# Designing a nanobody against fructose-bisphosphate aldolase

The target is fructose-bisphosphate aldolase from a Pseudomonadota bacterium, possibly a single domain of it.

Target sequence: MTTLDLENGRLTDDSVETLRQHTDMLACQCPGKLLEILDSIRSFTDYSNSCIVQYPADAQTHVWLRTAAQNLDKLLCGTVMQLARMEGFVDDNNQLIPRAK

Starting nanobody: QVQLVESGGGLVQAGDSLRLSCAASGRIFRRYYDGWFRQALGKEREFVAVIITSIGYTYYTDSVKGRFTISRDNAKNTVYLQMNSLKPEDTAVYYCARLSLMDTDKFYEPEQYNYWGQGTQVTVSS

Folding the sequences together gives this model.
């Protein structure tokens, strides 16, 4: 039994990878497409962190952009988890539901 | 969990080159920072270089810019530090480290890193 973990409303990187491996076996690609968007948001957060260091005169703008990306991350993680519940592969306790076999 | 093992240290003369390797094993993540730190005798551990794996960007402390290059082989899950034009001031124990926490610009601070190797000694004689 595998529980998907969130910190401050955002799926941990471990839980994203666990969910991705599970969703790659699905015929419907919507969950996988949402995880691709999440990857892009998290790459932007990483870029913002690099900009804070590299361009200190503009650090406040990049901190603001990082916060914006974190809020998008939270929204998308909520969307992914709700889709997973609607599709029946995650329960209300964030546990992956095993496939019949 | 991630285990990190450094190799490639040794005794060299000033002006020589040396390449350090850090082999990682265990869980593989898509986003993390791989860094090199060093600690000279009697000094605190200091930042040397980092690669931000999600975007491929690298950063170096000023004293090694132009001489050291950090790189990564994803197929081997190994990070390298190519050290050229070595100076006696580069003498230290070199540590590789991995930061898998999200959302920090503090990748130059050793306190942020989750995983550490045991270190490899680099000694540069004049």
């Amino acid at each position: 039994m595998t529980t998907l973990d969130l910190e401050n409303g955002r799926l941990t990187d471990d839980s994203v990878e666990t969910l991705r491996q599970h969703t790659d076996m699905l015929a419907c690609q919507c969950p996988g497409k949402l995880l691709e968007i999440l990857d892009s948001i998290r790459s932007f957060t990483d870029y913002s962190n690099s900009c804070i260091v590299q361009y200190p005169a503009d650090a406040q703008t990049h901190v603001w952009l990082r916060t914006a990306a974190q809020n998008l991350d939270k929204l998308l993680c909520g969307t992914v988890m709700q889709l997973a519940r609607m599709e029946g592969f995650v329960d209300d306790n964030n546990q992956l539901i095993p496939r019949a076999k | 969990q991630v285990q990190l093992v450094e190799s490639g240290g040794g005794l060299v003369q000033a002006g020589d080159s040396l390449r350090l390797s850090c082999a990682a094993s265990g869980r593989i993540f898509r986003r993390y920072y791989d860094g090199w730190f060093r600690q000279a005798l009697g000094k605190e551990r200091e930042f040397v270089a980092v690669i931000i794996t999600s975007i491929g960007y690298t950063y170096y402390t000023d004293s090694v810019k132009g001489r050291f290059t950090i790189s990564r082989d994803n197929a081997k899950n190994t990070v390298y530090l190519q050290m050229n034009s070595l100076k006696p001031e580069d003498t230290a124990v070199y540590y590789c480290a991995r930061l898998s926490l999200m959302d920090t610009d503090k990748f130059y601070e050793p306190e942020q890193y989750n995983y550490w190797g045991q270190g490899t000694q680099v000694t540069v004689s004049s």

The target site is mostly helical. It mixes acidic residues (Asp13, Asp14, Asp46) with basic ones (Arg10, Arg42, Arg66), alongside polar Asn49 and Gln54 and hydrophobic Val53. The nanobody reaches it with its three binding loops, CDR1, CDR2 and CDR3.

Numbering is sequential along each chain, not by an antibody scheme, and every substitution is in the binder. All structures and outcomes are computed rather than measured, so they may be mistaken.

## Trial 1

What does D105R do? In CDR3, Asp105 forms a salt bridge with target Arg66, rests against target Asn49 and Ile52, and hydrogen-bonds to that asparagine through its backbone.

Result: Predicted affinity decreases, and Asp105 stays. The variant cannot be placed reliably, but arginine probably turns the attraction to target Arg66 into repulsion.

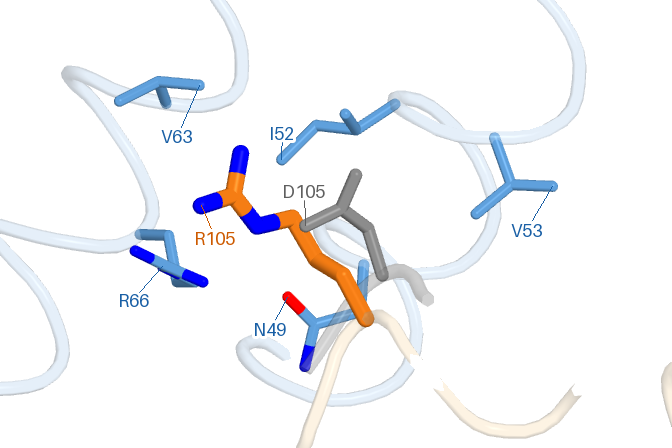
D105R, with the old side chain gray, the new one orange, and target Asn49, Ile52, Val53 and Arg66 blue. Here and below, any dashes link polar atoms that lie close in one sampled model; the text goes by what most predictions agree on, which may be fewer bonds.

## Trial 2

How does R27Y+R31Y in CDR1 fare? Arg27 pairs with target Asp14 and hydrogen-bonds to Thr18, while Arg31 pairs with target Asp13 and Asp46, close to Arg42.

Result: The pair is predicted to be very harmful and is dropped. No dependable binding arrangement emerges. Lost salt bridges are a plausible cause, though neither substitution is tested alone.

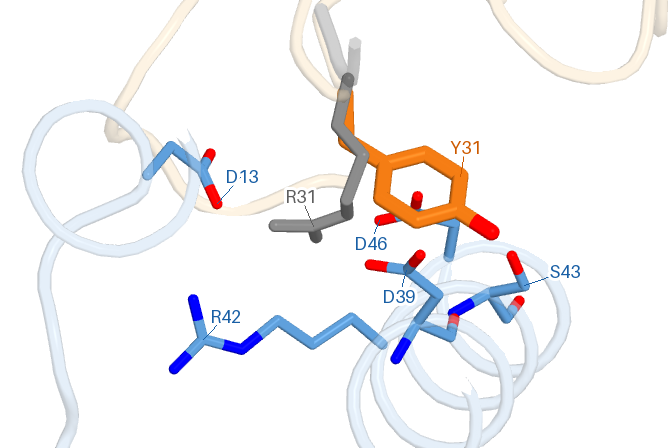
R31Y laid onto the earlier design's pose, with target Asp13, Arg42 and Asp46.

## Trial 3

What follows from D103I+T104Y in CDR3? Asp103 forms a salt bridge with target Arg10 and touches Thr45, and the backbone of binder Thr104 hydrogen-bonds to target Asn49.

Result: Predicted affinity decreases, so neither is kept. The geometry is uncertain, and either the lost charge or the added bulk could be responsible.

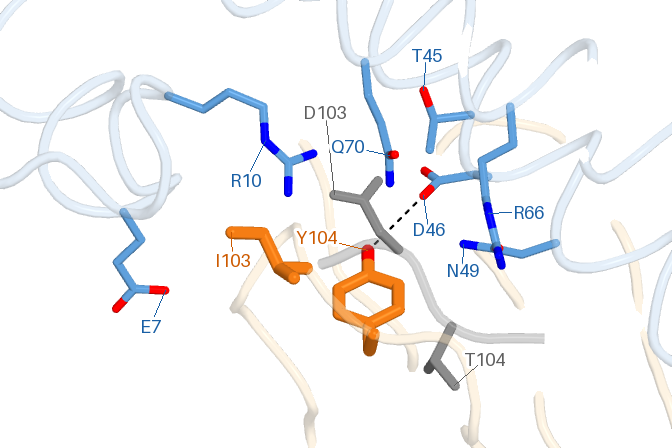
D103I+T104Y with target Arg10, Thr45, Asn49 and Arg66.

## Trial 4

Does S54T matter in CDR2, where Ser54 hydrogen-bonds to target Asp46?

Result: It is predicted to be harmless but brings no clear gain, so serine stays. Threonine makes the same bond, suggesting that either hydroxyl side chain serves.

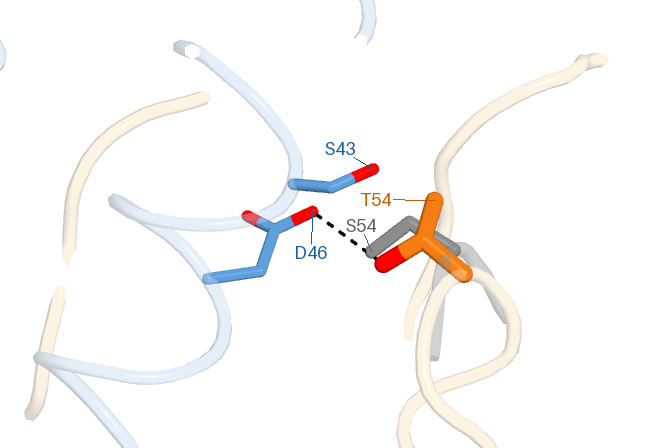
S54T with target Ser43 and Asp46.

## Trial 5

What happens with F29S, which removes a CDR1 ring lying against target Asp14?

Result: Predicted affinity increases, and F29S is carried forward. Ser29 only grazes target Asp13 and Asp14, while binder Met102 gains a backbone hydrogen bond to target Asn49. A small polar residue may suit this acidic patch better than a hydrophobic ring.

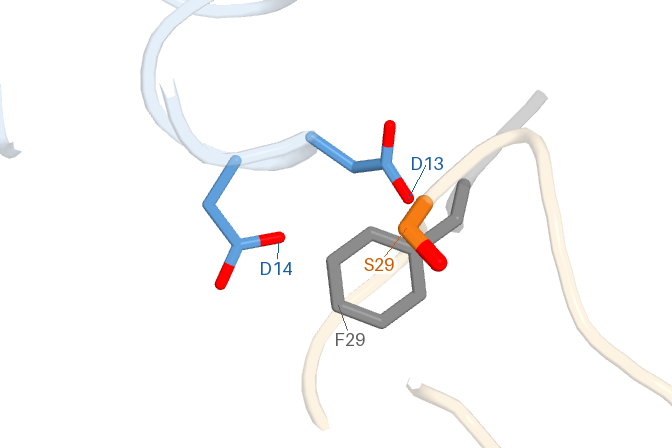
F29S with target Asp13 and Asp14.

## Trial 6

Phe107 in CDR3 sits against target Val53. What does F107I do?

Result: The substitution is predicted to be harmful and is discarded. Its contacts cannot be assigned with confidence, but branched isoleucine may cover the valine less well than a flat ring.

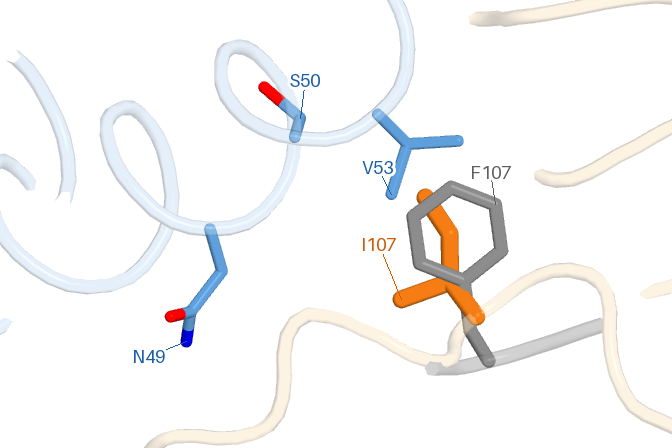
F107I with target Asn49, Ser50 and Val53.

## Trial 7

How does F107L fare at the same contact between Phe107 and target Val53?

Result: Predicted affinity decreases sharply, and phenylalanine remains. There is again no trustworthy placement. Hydrophobicity alone seems insufficient here, which points to the ring's size or shape.

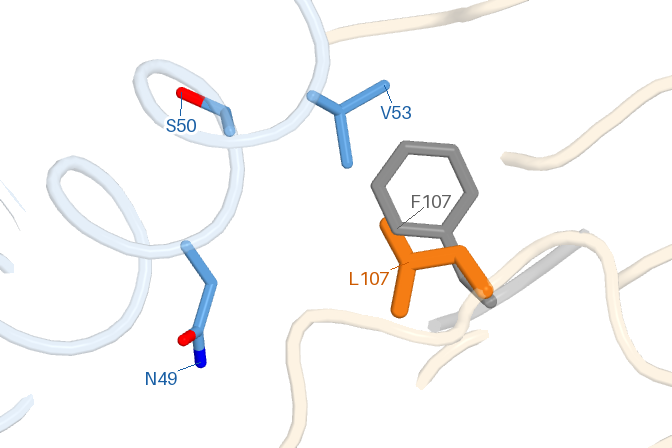
F107L with target Asn49, Ser50 and Val53.

## Trial 8

What is the effect of T104I, where Thr104 hydrogen-bonds through its backbone to target Asn49?

Result: It is predicted to be very harmful and is not kept. The complex is too uncertain to read, and a backbone contact does not explain a side-chain preference. Threonine may help shape the loop.

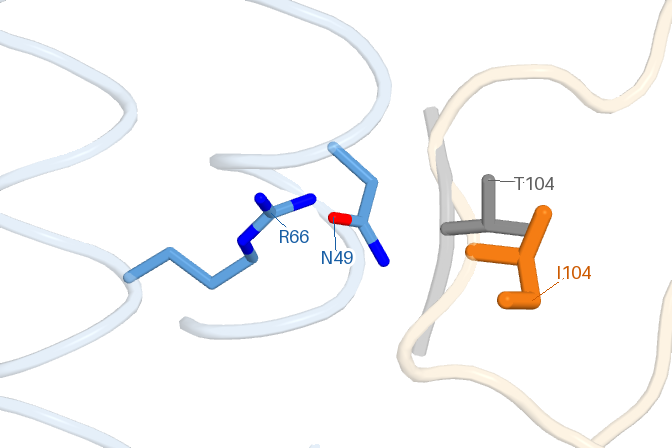
T104I with target Asn49 and Arg66.

## Trial 9

The binder's Ile52, in CDR2, only brushes target Asp46 and Ser50. What comes of I52R?

Result: Predicted affinity decreases greatly, so isoleucine stays. The variant has no reliable bound position. Despite the nearby acid, a long charged side chain may not fit this space.

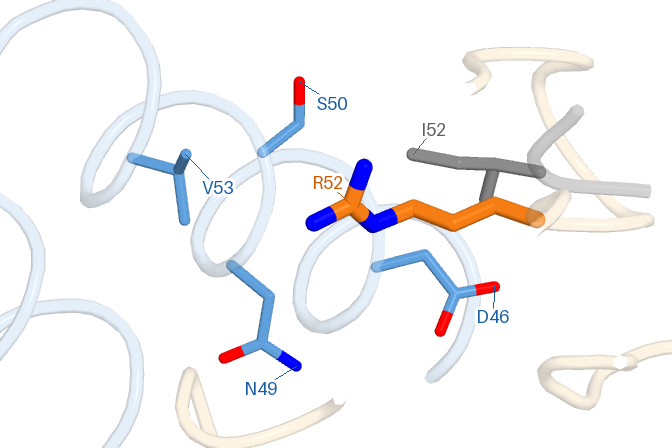
I52R with target Asp46, Asn49, Ser50 and Val53.

## Trial 10

What does L101N+M102G do in CDR3? Leu101 has no consistent target contact, while Met102 leans on target Asp46 and makes a backbone hydrogen bond to Asn49.

Result: The pair is predicted to be helpful and joins F29S in the best design so far. Asn101 hydrogen-bonds to the backbone of target Asp13, and Gly102 keeps the Asn49 bond. Binder Arg27 trades its salt bridge with target Asp14 for a hydrogen bond to Thr18. The gain could reflect the new polar contact, reduced bulk or both.

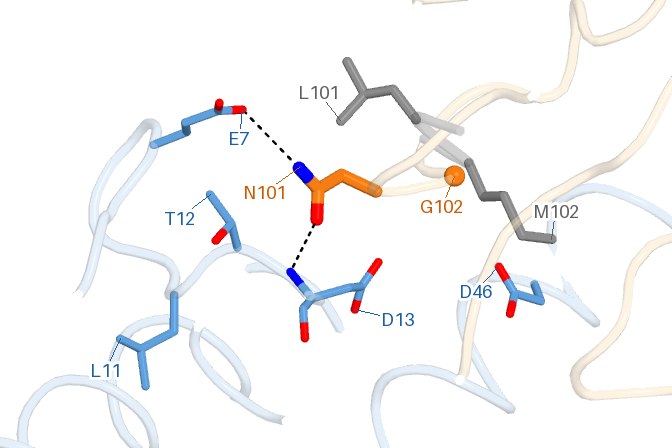
L101N+M102G with target Thr12, Asp13 and Asp46.

## Trial 11

How does I52H+F107Y compare? Binder Ile52 now rests on target Asp46, and Phe107 on target Val53.

Result: Predicted affinity decreases steeply, and both are dropped. His52 hydrogen-bonds to target Asp46 and Tyr107 still meets Val53, but binder Tyr33 and Arg27 lose their hydrogen bonds to target Asp46 and Thr18, respectively. Histidine may compete with Tyr33, although the two substitutions' effects cannot be separated.

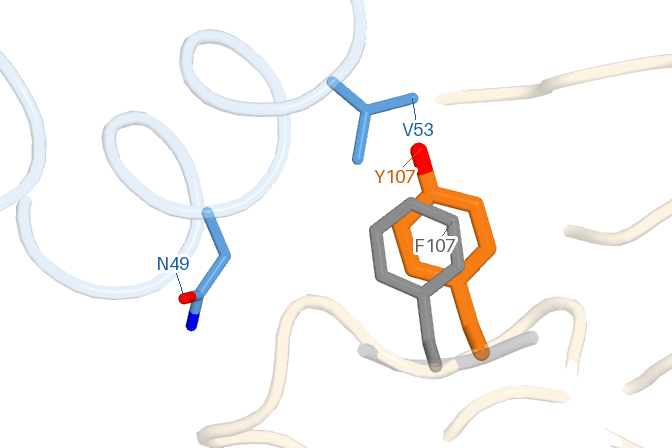
F107Y with target Asn49 and Val53.

## Trial 12

Gly102 contacts target Asn49 through a backbone hydrogen bond. What happens when G102L adds a side chain?

Result: This is predicted to be harmful, so glycine stays. Leu102 keeps the bond, but CDR1 contacts shift, with binder Arg27 returning from target Thr18 to Asp14. Bulk here may alter how the nanobody sits.

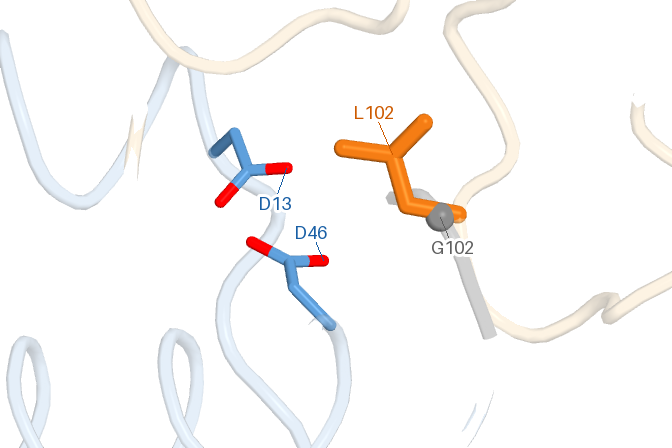
G102L with target Asp13 and Asp46.

## Trial 13

What if F107Q puts a polar amide where Phe107 meets target Val53?

Result: There is a large decrease in predicted affinity, and the substitution is rejected. Gln107 only skims target Asn49, Ser50 and Val53, and binder Tyr33 and Asp105 lose hydrogen bonds to Asn49. The ring probably steadies these neighbouring contacts.

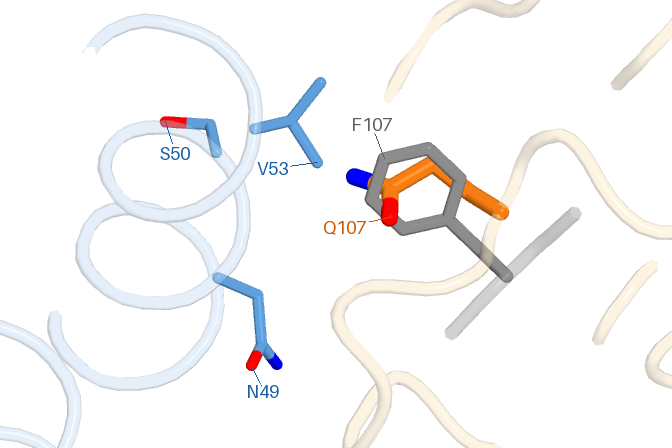
F107Q with target Asn49, Ser50 and Val53.

## Trial 14

In the best design so far, Tyr59 of CDR2 lies against target Val53. What does Y59R change?

Result: Predicted affinity increases, and Y59R is kept. Arg59 retains the Val53 contact and hydrogen-bonds to target Gln54, as binder Tyr57 now does too. Binder Asn101 also gains a bond to the backbone of target Asp14. Arginine seems to offer both a stem for packing and a polar tip.

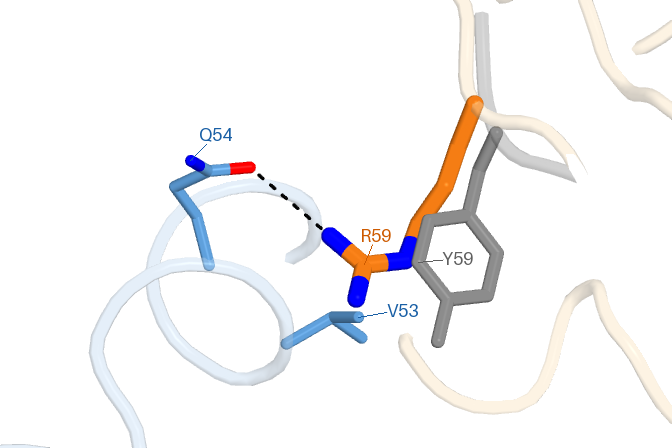
Y59R with target Val53 and Gln54.

## Trial 15

Does T53S make a difference in CDR2, where Thr53 has no lasting contact with the target?

Result: Predicted affinity is about the same, and threonine is retained. Ser53 also stays out of contact, which probably explains the tolerance.

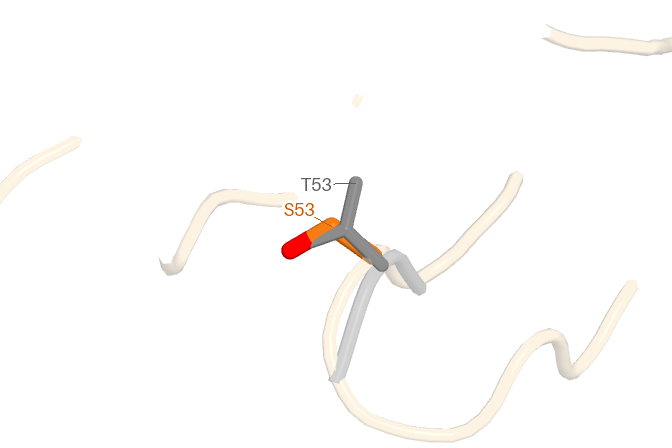
T53S, with no target residue close enough to be drawn.

## Trial 16

What about D34M, which removes a charge from CDR1? Asp34 makes no persistent target contact.

Result: It is predicted to be harmless, with no clear benefit, and is not adopted. Met34 does not engage the target either, so this charge appears to matter little.

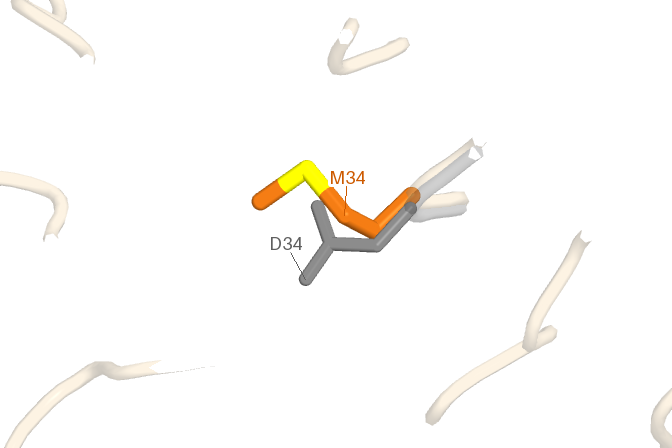
D34M, with no target residue near enough to show.

## Trial 17

Gly102 now lies at the edge of contact with target Asp13. How does G102R fare?

Result: Predicted affinity decreases, and glycine remains. Arg102 forms salt bridges with target Asp13 and Asp46 but approaches target Arg42, while binder Arg31 loses its bridge to Asp13. Competition and repulsion may contribute, though the similar outcome with leucine suggests that bulk is the shared problem.

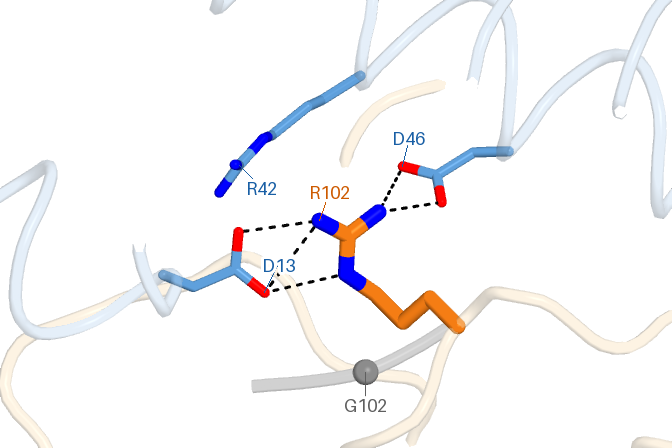
G102R with target Asp13, Arg42 and Asp46.

## Trial 18

What does N101L+T104N do? Asn101 touches target Thr12 and hydrogen-bonds to Asp13 and Asp14, while binder Thr104 makes its backbone bond to target Asn49.

Result: The pair is predicted to be very harmful and is discarded. Asn104 keeps the backbone bond, but Leu101 makes only glancing contacts, and binder Tyr57 and Arg59 lose their bonds to target Gln54. Losing the Asn101 amide is a plausible cause, but T104N may also contribute.

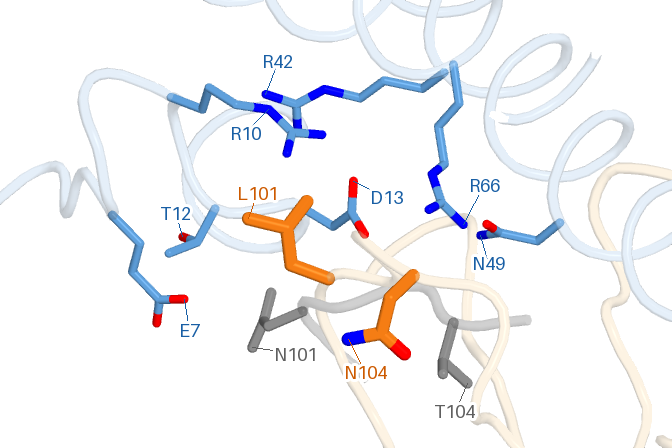
N101L+T104N with target Arg10, Thr12, Asp13 and Asn49.

## Which design is best overall?

The best design carries F29S+Y59R+L101N+M102G. It is predicted to bind far better than the starting nanobody, and its interface is modelled with confidence.

Final sequence: QVQLVESGGGLVQAGDSLRLSCAASGRISRRYYDGWFRQALGKEREFVAVIITSIGYTRYTDSVKGRFTISRDNAKNTVYLQMNSLKPEDTAVYYCARLSNGDTDKFYEPEQYNYWGQGTQVTVSS

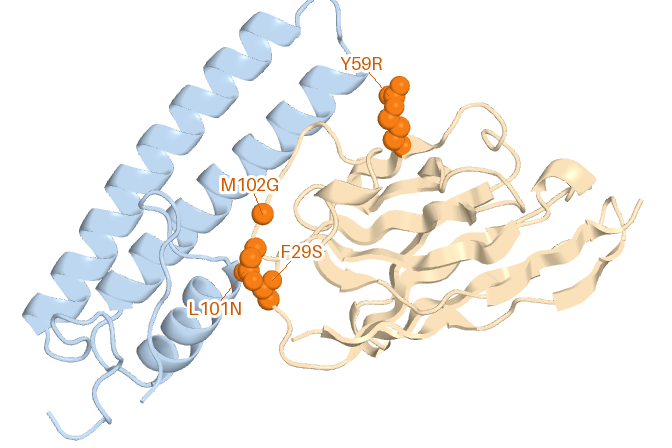
The final complex, with the target pale blue, the binder pale orange and the side chains that differ from the start as orange spheres.

## What does this target want from a binder?

Around target Asp13 and Asp14, the predictions favor compact polar residues: serine at binder position 29 and asparagine at 101, the latter tested only in combination. Beside it, they prefer glycine at 102 to leucine or arginine.

The modelled interface also rests on complementary charges, with binder Arg31 facing target Asp13 and Asp46, binder Asp103 facing target Arg10, and binder Asp105 facing target Arg66. Hydroxyl side chains at binder positions 33 and 54 hydrogen-bond to target Asp46. At target Val53 and Gln54, the favored partners are phenylalanine at 107 and arginine at 59.

The predictions argue against reversing the charge at binder position 105, removing the ring at 107 or adding bulk at 102. They also favor keeping binder Ile52 and Thr104, whose modest contacts seem to understate their importance.